# Designing a minibinder against a STAS/SEC14 protein

The target is a STAS/SEC14 domain-containing protein from Microbulbifer.

Target sequence: MARNFQIRYLTAGRIVRLHFIGKAGLAERIQAAEQVAAKFGHLRELRLLVDTRFVETSLTPAEQRQFADFVRRHALLRRAKTAVLCNPGITPVALIAQRLAKRGNNTRIFLVESAALQWLRSRRLPAQ

Starting binder: EDVLDFTKSQLRIMIRALPNNIEVYTALFAEKVAETGSSAGSAVFKLFLRENRERRAQLEAALAAKEASDDDDDD

This is the structural model for those sequences.
């Protein structure tokens, strides 16, 4: 079945790679995030690389808030160390990541994939 | 990064998007240099270019391989 996203586990760095490609609206993004949580929720250190550089769908401001709320309230996803790969310029995904970062989520925006992977492989910040 | 897991349709979307992404960043970086008189960030910009050119080549090779494999099944 063709999907608007692909999930892969990168064993060497223990990173979950989530690619969005083509049309991925709010429902598809929630579905993808739920599949990550279901498949990898057993990991003590969930590290996500979310690649949005090839997504063709923009979320409305209300949808951006809904997705940010969903992640913030999710027991597993809110603790994840998340690198978001974005295109240059302002994107709806960058606004979601910025909103999550303001709420204390360990989320950062990158334009360069190797920088994102390097950051994900660095030590996690202490929980408290 | 293993690009061979993508479908042909996904590979075509990514291959089509990469030249525009490169052009956009190139223009933004040039504008920043012109406005500030500073080439700060040129190392990051060069890394972006190298990485995206390598990625484009990888995606094109993966698509060609998938197309060749499908043609080999045609008997």
């Amino acid at each position: 079945m063709a999907r608007n996203f692909q999930i892969r586990y990168l064993t060497a760095g223990r990173i979950v790679r989530l690619h969005f490609i083509g049309k991925a609206g709010l429902a598809e993004r929630i579905q993808a995030a739920e599949q990550v949580a279901a498949k990898f929720g057993h990991l003590r250190e969930l590290r996500l690389l979310v690649d949005t550089r090839f997504v063709e769908t923009s979320l409305t401001p209300a949808e951006q808030r809904q997705f940010a709320d969903f992640v913030r309230r999710h027991a597993l996803l809110r603790r994840a160390k998340t690198a978001v790969l974005c295109n240059p310029g302002i994107t709806p995904v960058a606004l979601i990541a910025q909103r999550l970062a303001k709420r204390g989520n360990n989320t950062r925006i990158f334009l360069v994939e190797s920088a994102a992977l390097q950051w994900l492989r660095s030590r996690r910040l202490p929980a408290q | 990064e293993d690009v061979l897991d993508f479908t042909k349709s996904q590979l075509r979307i990514m291959i089509r998007a990469l030249p525009n992404n490169i052009e956009v960043y190139t223009a933004l970086f040039a504008e920043k240099v012109a406005e500030t008189g500073s080439s700060a960030g040129s190392a990051v910009f060069k890394l972006f270019l190298r990485e995206n050119r390598e990625r484009r080549a990888q995606l094109e090779a993966a698509l060609a391989a998938k197309e060749a494999s499908d043609d080999d099944d045609d008997d």

All structures and outcomes here are computed, with binding judged by scoring a predicted interface rather than by experiment.

## Mutant 1

What happens when the binder takes the mutations D2->S and E51->L?

Result: The mutant is far inferior by the score and has no reliable docking position. Originally, the binder's loop residue D2 makes a backbone hydrogen bond to target R8, and E51 in helix 2 hydrogen-bonds to target E113 and S114. Leucine's side chain cannot hydrogen-bond, which may contribute.

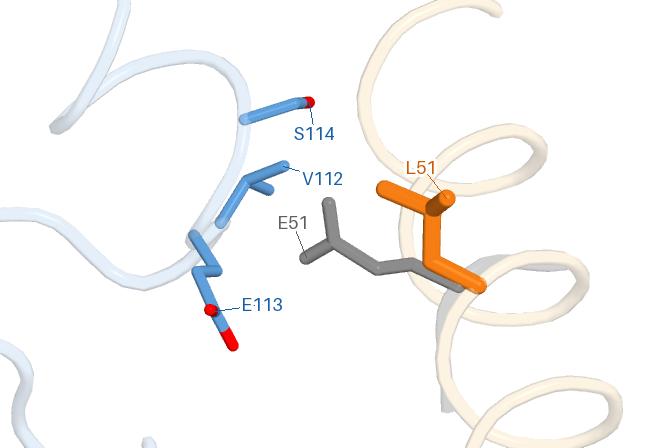
E51->L overlaid on the earlier pose, with the old side chain gray, the new one orange, and target V112, E113 and S114 blue. Only one of the repeated predictions is pictured each time, with dashes for its possible hydrogen bonds; some don't hold up in repeat predictions, and the text doesn't count them.

## Mutant 2

How does the binder fare with D2->E, F6->D, L28->R and F48->L?

Result: A much weaker binder is expected, and its placement is uncertain. Binder F6 had rested against target Q6, H19 and I21, L28 against target P88, and F48 against target V112. Putting charges at two hydrophobic contacts is a plausible cost.

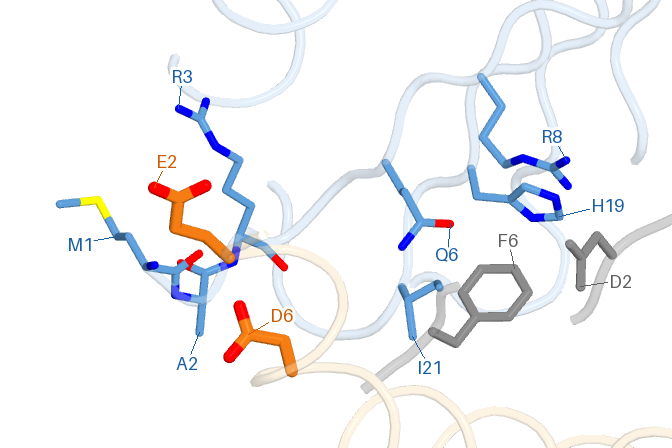
F6->D and D2->E overlaid on the earlier pose, near target Q6, R8, H19 and I21.

## Mutant 3

What about D2->E, V24->Y, L47->Y and N52->F?

Result: By the score this is far inferior, with no dependable pose. Binder L47 had packed against target V112, while V24 and N52 only grazed target P88 and R53, respectively. Three new rings may be too bulky together.

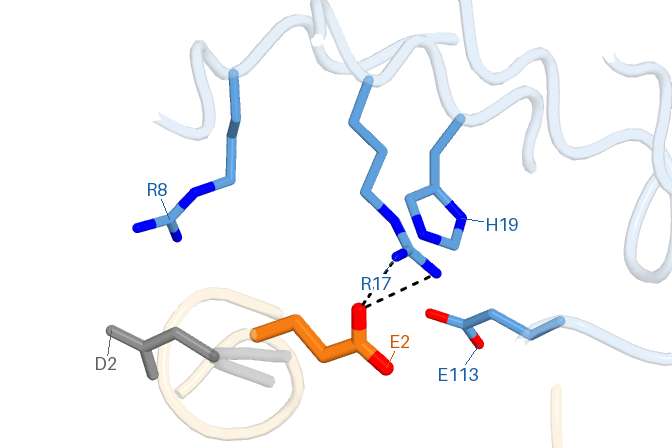
D2->E with target R8, R17, H19 and E113.

## Mutant 4

What do L47->F and F48->Y do in helix 2?

Result: The score is essentially unchanged, so the start remains the working design. Binder F47 keeps leucine's contact with target V112, while position 48 shifts from target V112 to L111. This hydrophobic patch seems to tolerate other large side chains.

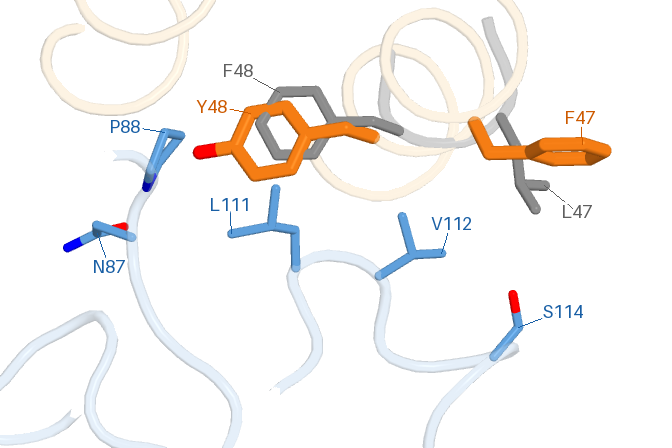
F48->Y and L47->F beside target L111 and V112.

## Mutant 5

What follows from F6->T with E51->Y?

Result: Predicted binding is much weaker, and the binder cannot be placed reliably. Threonine offers less surface than the ring that covered target Q6, H19 and I21, and tyrosine may not reproduce glutamate's hydrogen bonds to target E113 and S114.

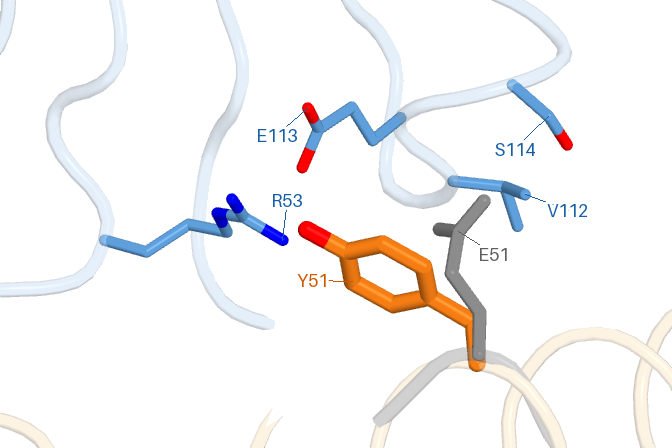
E51->Y overlaid on the earlier pose, near target E113 and S114.

## Mutant 6

How do E1->D, M14->A, L47->M and E51->S work together?

Result: They give a far inferior score and an unresolved pose. Binder E1 had only brushed target R8, and methionine keeps position 47 hydrophobic. Likelier costs are trimming M14, which lay against target I21 and F54, and shortening E51's reach toward target S114.

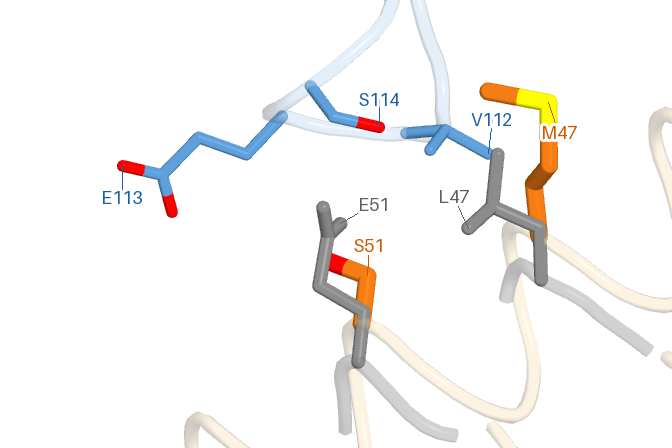
E51->S and L47->M with target V112, E113 and S114.

## Mutant 7

In helix 1, what comes of Q10->M and Y25->W?

Result: This is expected to be a much weaker binder, lacking a convincing pose. Methionine gives up the amide of binder Q10, a residue that hydrogen-bonded to the backbone of target R3. Tryptophan may also fit poorly where Y25 met target P88 and L111.

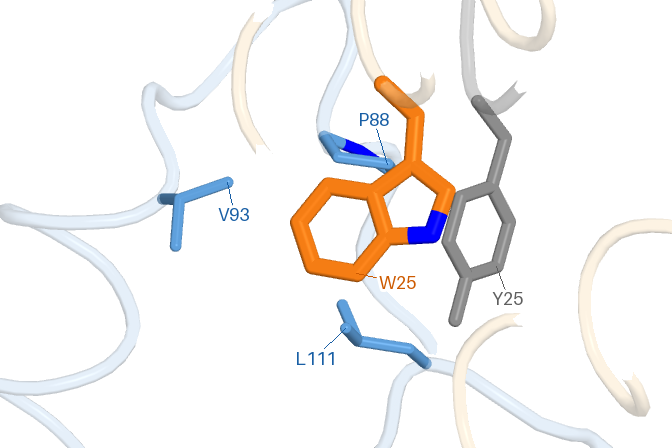
Y25->W with target P88, V93 and L111.

## Mutant 8

What if helix 2 takes E51->P and R55->E?

Result: The mutant is far inferior by the score, with no settled placement. Binder R55 had formed a salt bridge with target E113. Proline removes the carboxylate facing target S114 and may distort the helix, though the mutations' effects cannot be separated.

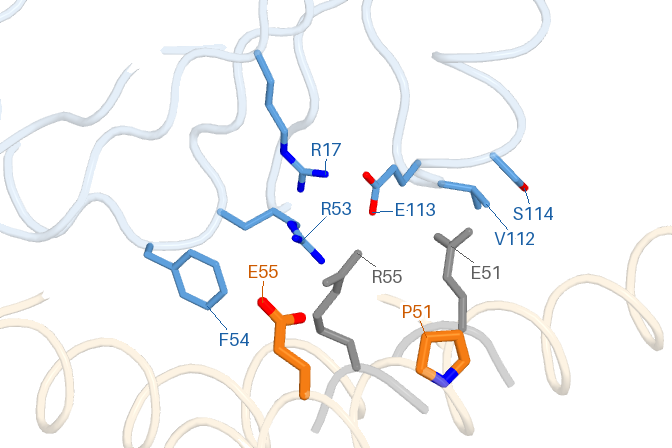
E51->P and R55->E with target R53, E113 and S114.

## Mutant 9

Where do D2->N, Y25->M, L47->F and E51->L lead?

Result: Expected binding is much weaker, and docking is uncertain. L47->F is tolerated in mutant 4, so suspicion falls more on losing binder Y25's ring against target P88 and L111, or E51's hydrogen bonds to target E113 and S114.

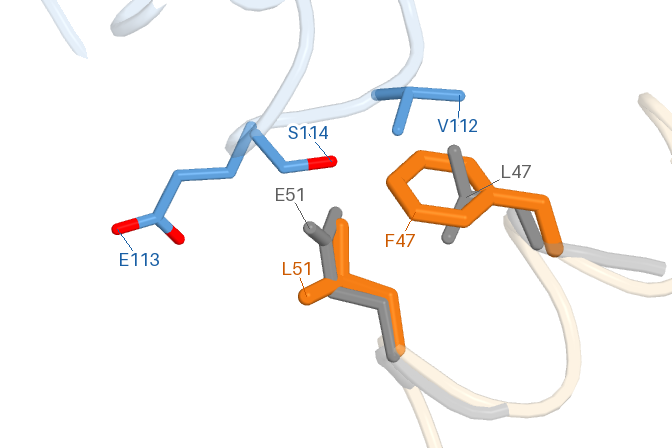
E51->L and L47->F overlaid on the earlier pose, near target V112, E113 and S114.

## Mutant 10

And what of F48->M with E51->V?

Result: The pair is far inferior by the score, leaving no trustworthy pose. It removes both a ring facing target V112 and the carboxylate facing target S114. Every mutant replacing binder E51 has fared badly, although none changes it alone.

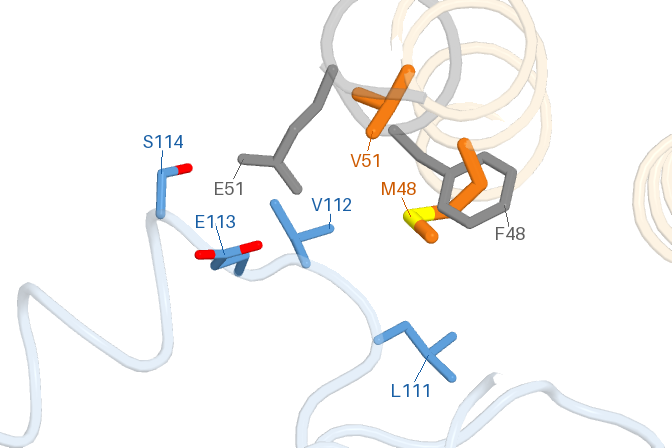
E51->V and F48->M with target L111, V112, E113 and S114.

## Mutant 11

What is the effect of E1->Q and A17->H?

Result: The mutant is superior by the score and becomes the working design. In helix 1, H17 keeps alanine's contact with target F54 and adds packing and a hydrogen bond with target E56, a plausible source of the gain. Binder Q1 has no lasting contact, while I13 now also meets target G22.

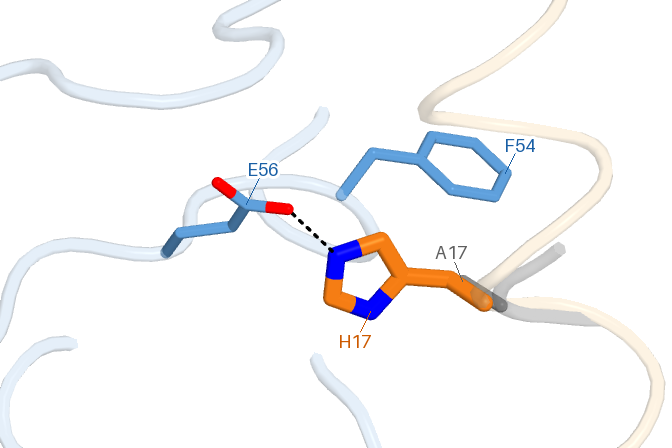
A17->H beside target F54 and E56.

## Mutant 12

How does the working design respond to Q10->V and L18->G?

Result: A much weaker binder is predicted, with no clear pose. Binder Q10 had rested on target I21, and L18 on target F54. Glycine removes a packing side chain entirely, and both replacements probably suit helix 1 less well.

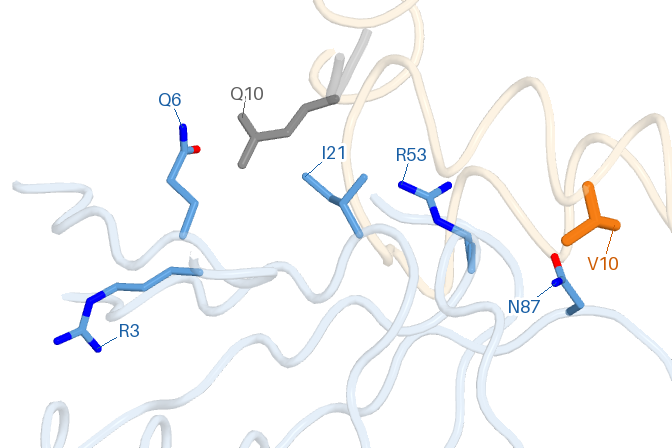
Q10->V overlaid on the earlier pose, near target R3, Q6 and I21.

## Mutant 13

What happens with Y25->N and R55->Q?

Result: By the score, this mutant is inferior. Binder N25 hydrogen-bonds to target N87 but gives up tyrosine's packing on target P88 and L111, possibly a poor exchange on a nonpolar patch. Binder Q55 also loses the salt bridge to target E113.

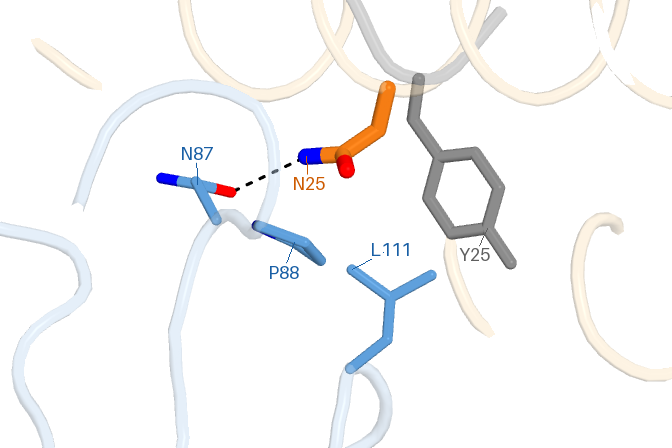
Y25->N with target N87, P88 and L111.

## Mutant 14

What does R55->E do alongside L59->N?

Result: Weaker binding is expected. Binder E55 trades the salt bridge with target E113 for one with target R53, while sitting near the target's negative D51 and E113. Binder position 59 has no lasting contact before or after, so the contacts leave the cause open.

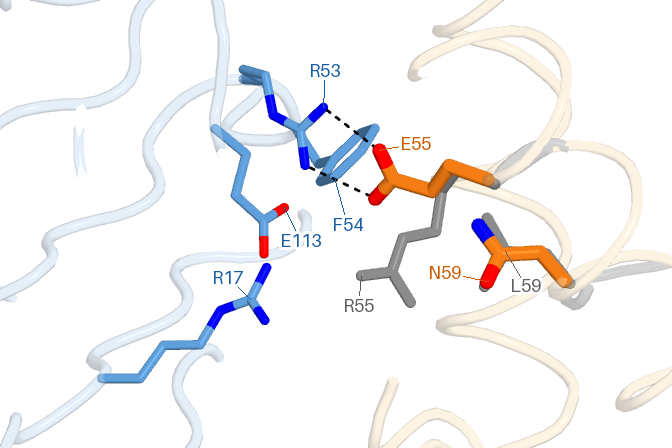
R55->E and L59->N with target R17, R53, F54 and E113.

## Mutant 15

How do F6->I and Y25->L compare with the working design?

Result: They are far inferior by the score, and the pose becomes unreliable. Both positions stay hydrophobic, which suggests that ring shape or size matters against target Q6, H19 and I21, against target P88 and L111, or at both patches.

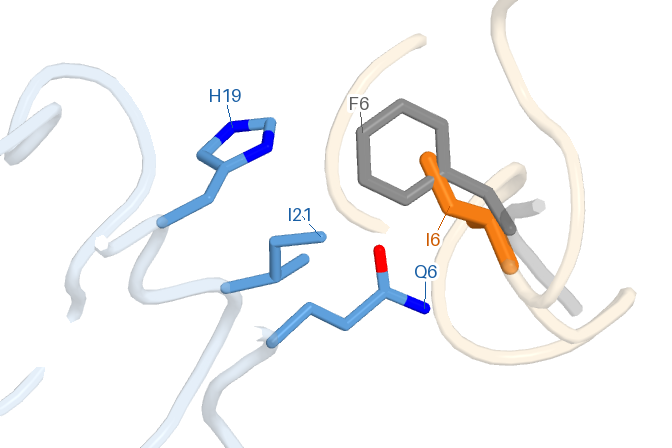
F6->I beside target Q6, H19 and I21.

## Mutant 16

What comes of D5->F with R55->E?

Result: This is expected to be a stronger binder, and both mutations carry forward. Binder F5 packs against target R8, replacing aspartate's salt bridge there and its backbone hydrogen bond to target Q6. Binder E55 makes the same contacts as in mutant 14, so the ring, which can lie along arginine's long side chain, is the likelier help.

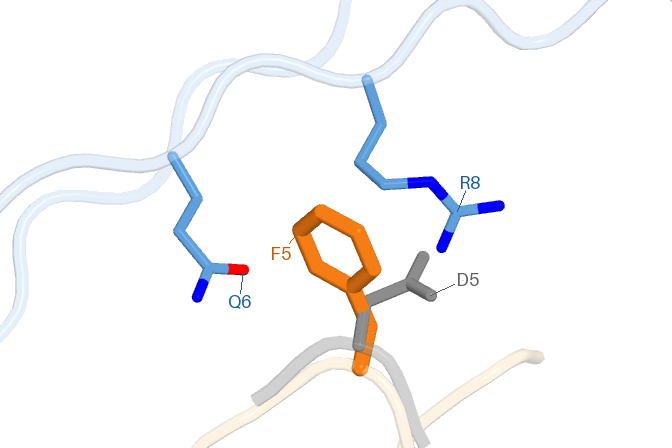
D5->F beside target Q6 and R8.

## Mutant 17

What about L28->I, V44->A, L47->T and N52->Q?

Result: The score marks this mutant as far inferior. Binder position 28 loses target P88, and positions 44 and 47 lose target V112, while Q52 still grazes target R53. Hydrogen bonds to target N87 and the S114 backbone also disappear. Shorter or differently branched side chains probably loosen the fit.

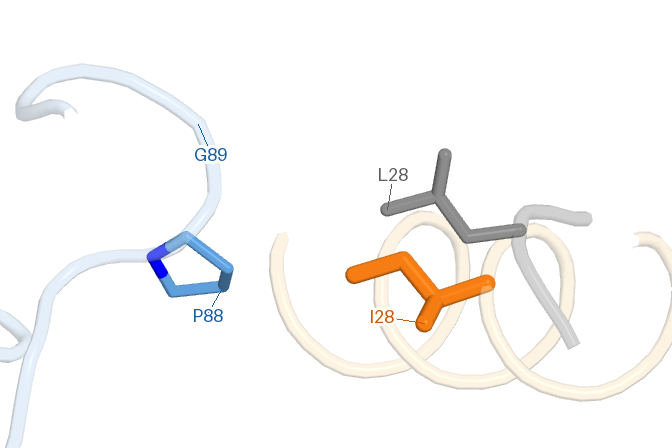
L28->I with target P88 and G89.

## Mutant 18

Where do N20->K, V24->T, V44->F and D70->G take the binder?

Result: Superior by the score, this becomes the working design. Binder T24 gains packing on target P88, and F44 lies against target V112, which valine hardly reached. These contacts may explain the gain, since binder K20 and G70 have no steady target partner.

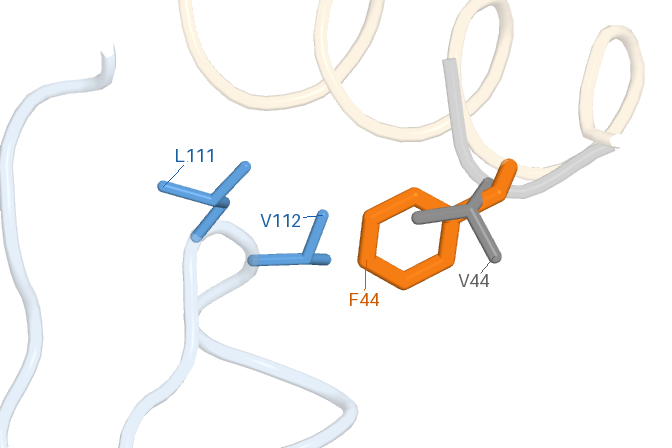
V44->F beside target L111 and V112.

## Mutant 19

What do the loop mutations T7->L and S39->T bring?

Result: A much weaker binder is expected, so neither is kept. Neither position holds a target contact before or after, yet binder F5 loses target Q6 and R8, and F6 exchanges target Q6 for R3. An indirect change in loop shape is a possible cause.

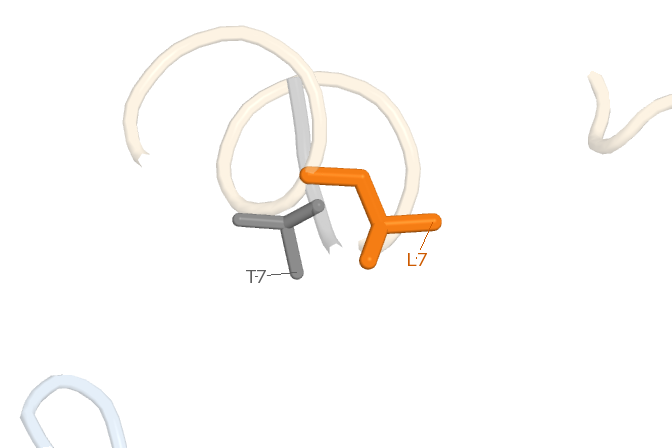
T7->L, with no target residue near enough to draw.

## What this target wants

The best design is mutant 18, far superior to the start by the score and with a confidently predicted interface. It carries E1->Q, D5->F, A17->H, N20->K, V24->T, V44->F, R55->E and D70->G.

Final binder: QDVLFFTKSQLRIMIRHLPKNIETYTALFAEKVAETGSSAGSAFFKLFLRENREERAQLEAALAAKEASGDDDDD

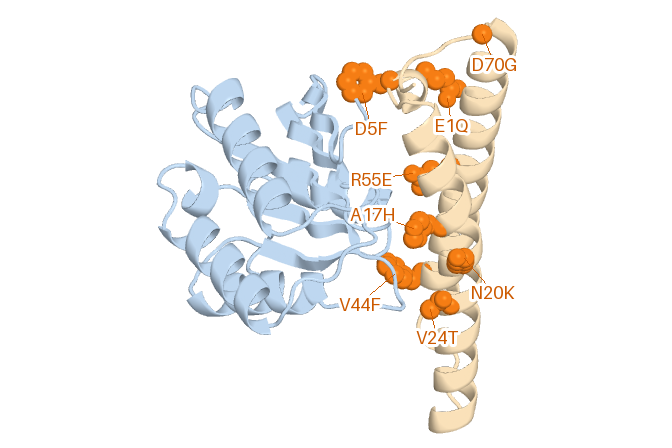
The final complex, with the target pale blue, the binder pale orange and side chains that differ from the start as orange spheres.

Because mutations come in groups, preferences at single positions are inferences. The predictions favor aromatic rings at binder positions 5 and 6, covering target Q6, R8, H19 and I21. In helix 1, they favor hydrophobic I13, M14 and L18 over target I21 and F54, and T24, Y25 and L28 around target P88. In helix 2, large hydrophobic side chains at 44, 47 and 48 suit target V112.

The favored polar contacts are hydrogen bonds from binder Q10 to target R3 and Q6, H17 to target E56, and E51 to target S114. Binder position 55 can find a salt bridge with either charge. The predictions argue against replacing binder E51, removing the rings at 6 and 25, shrinking or charging the packing residues, and disturbing the loop around position 7.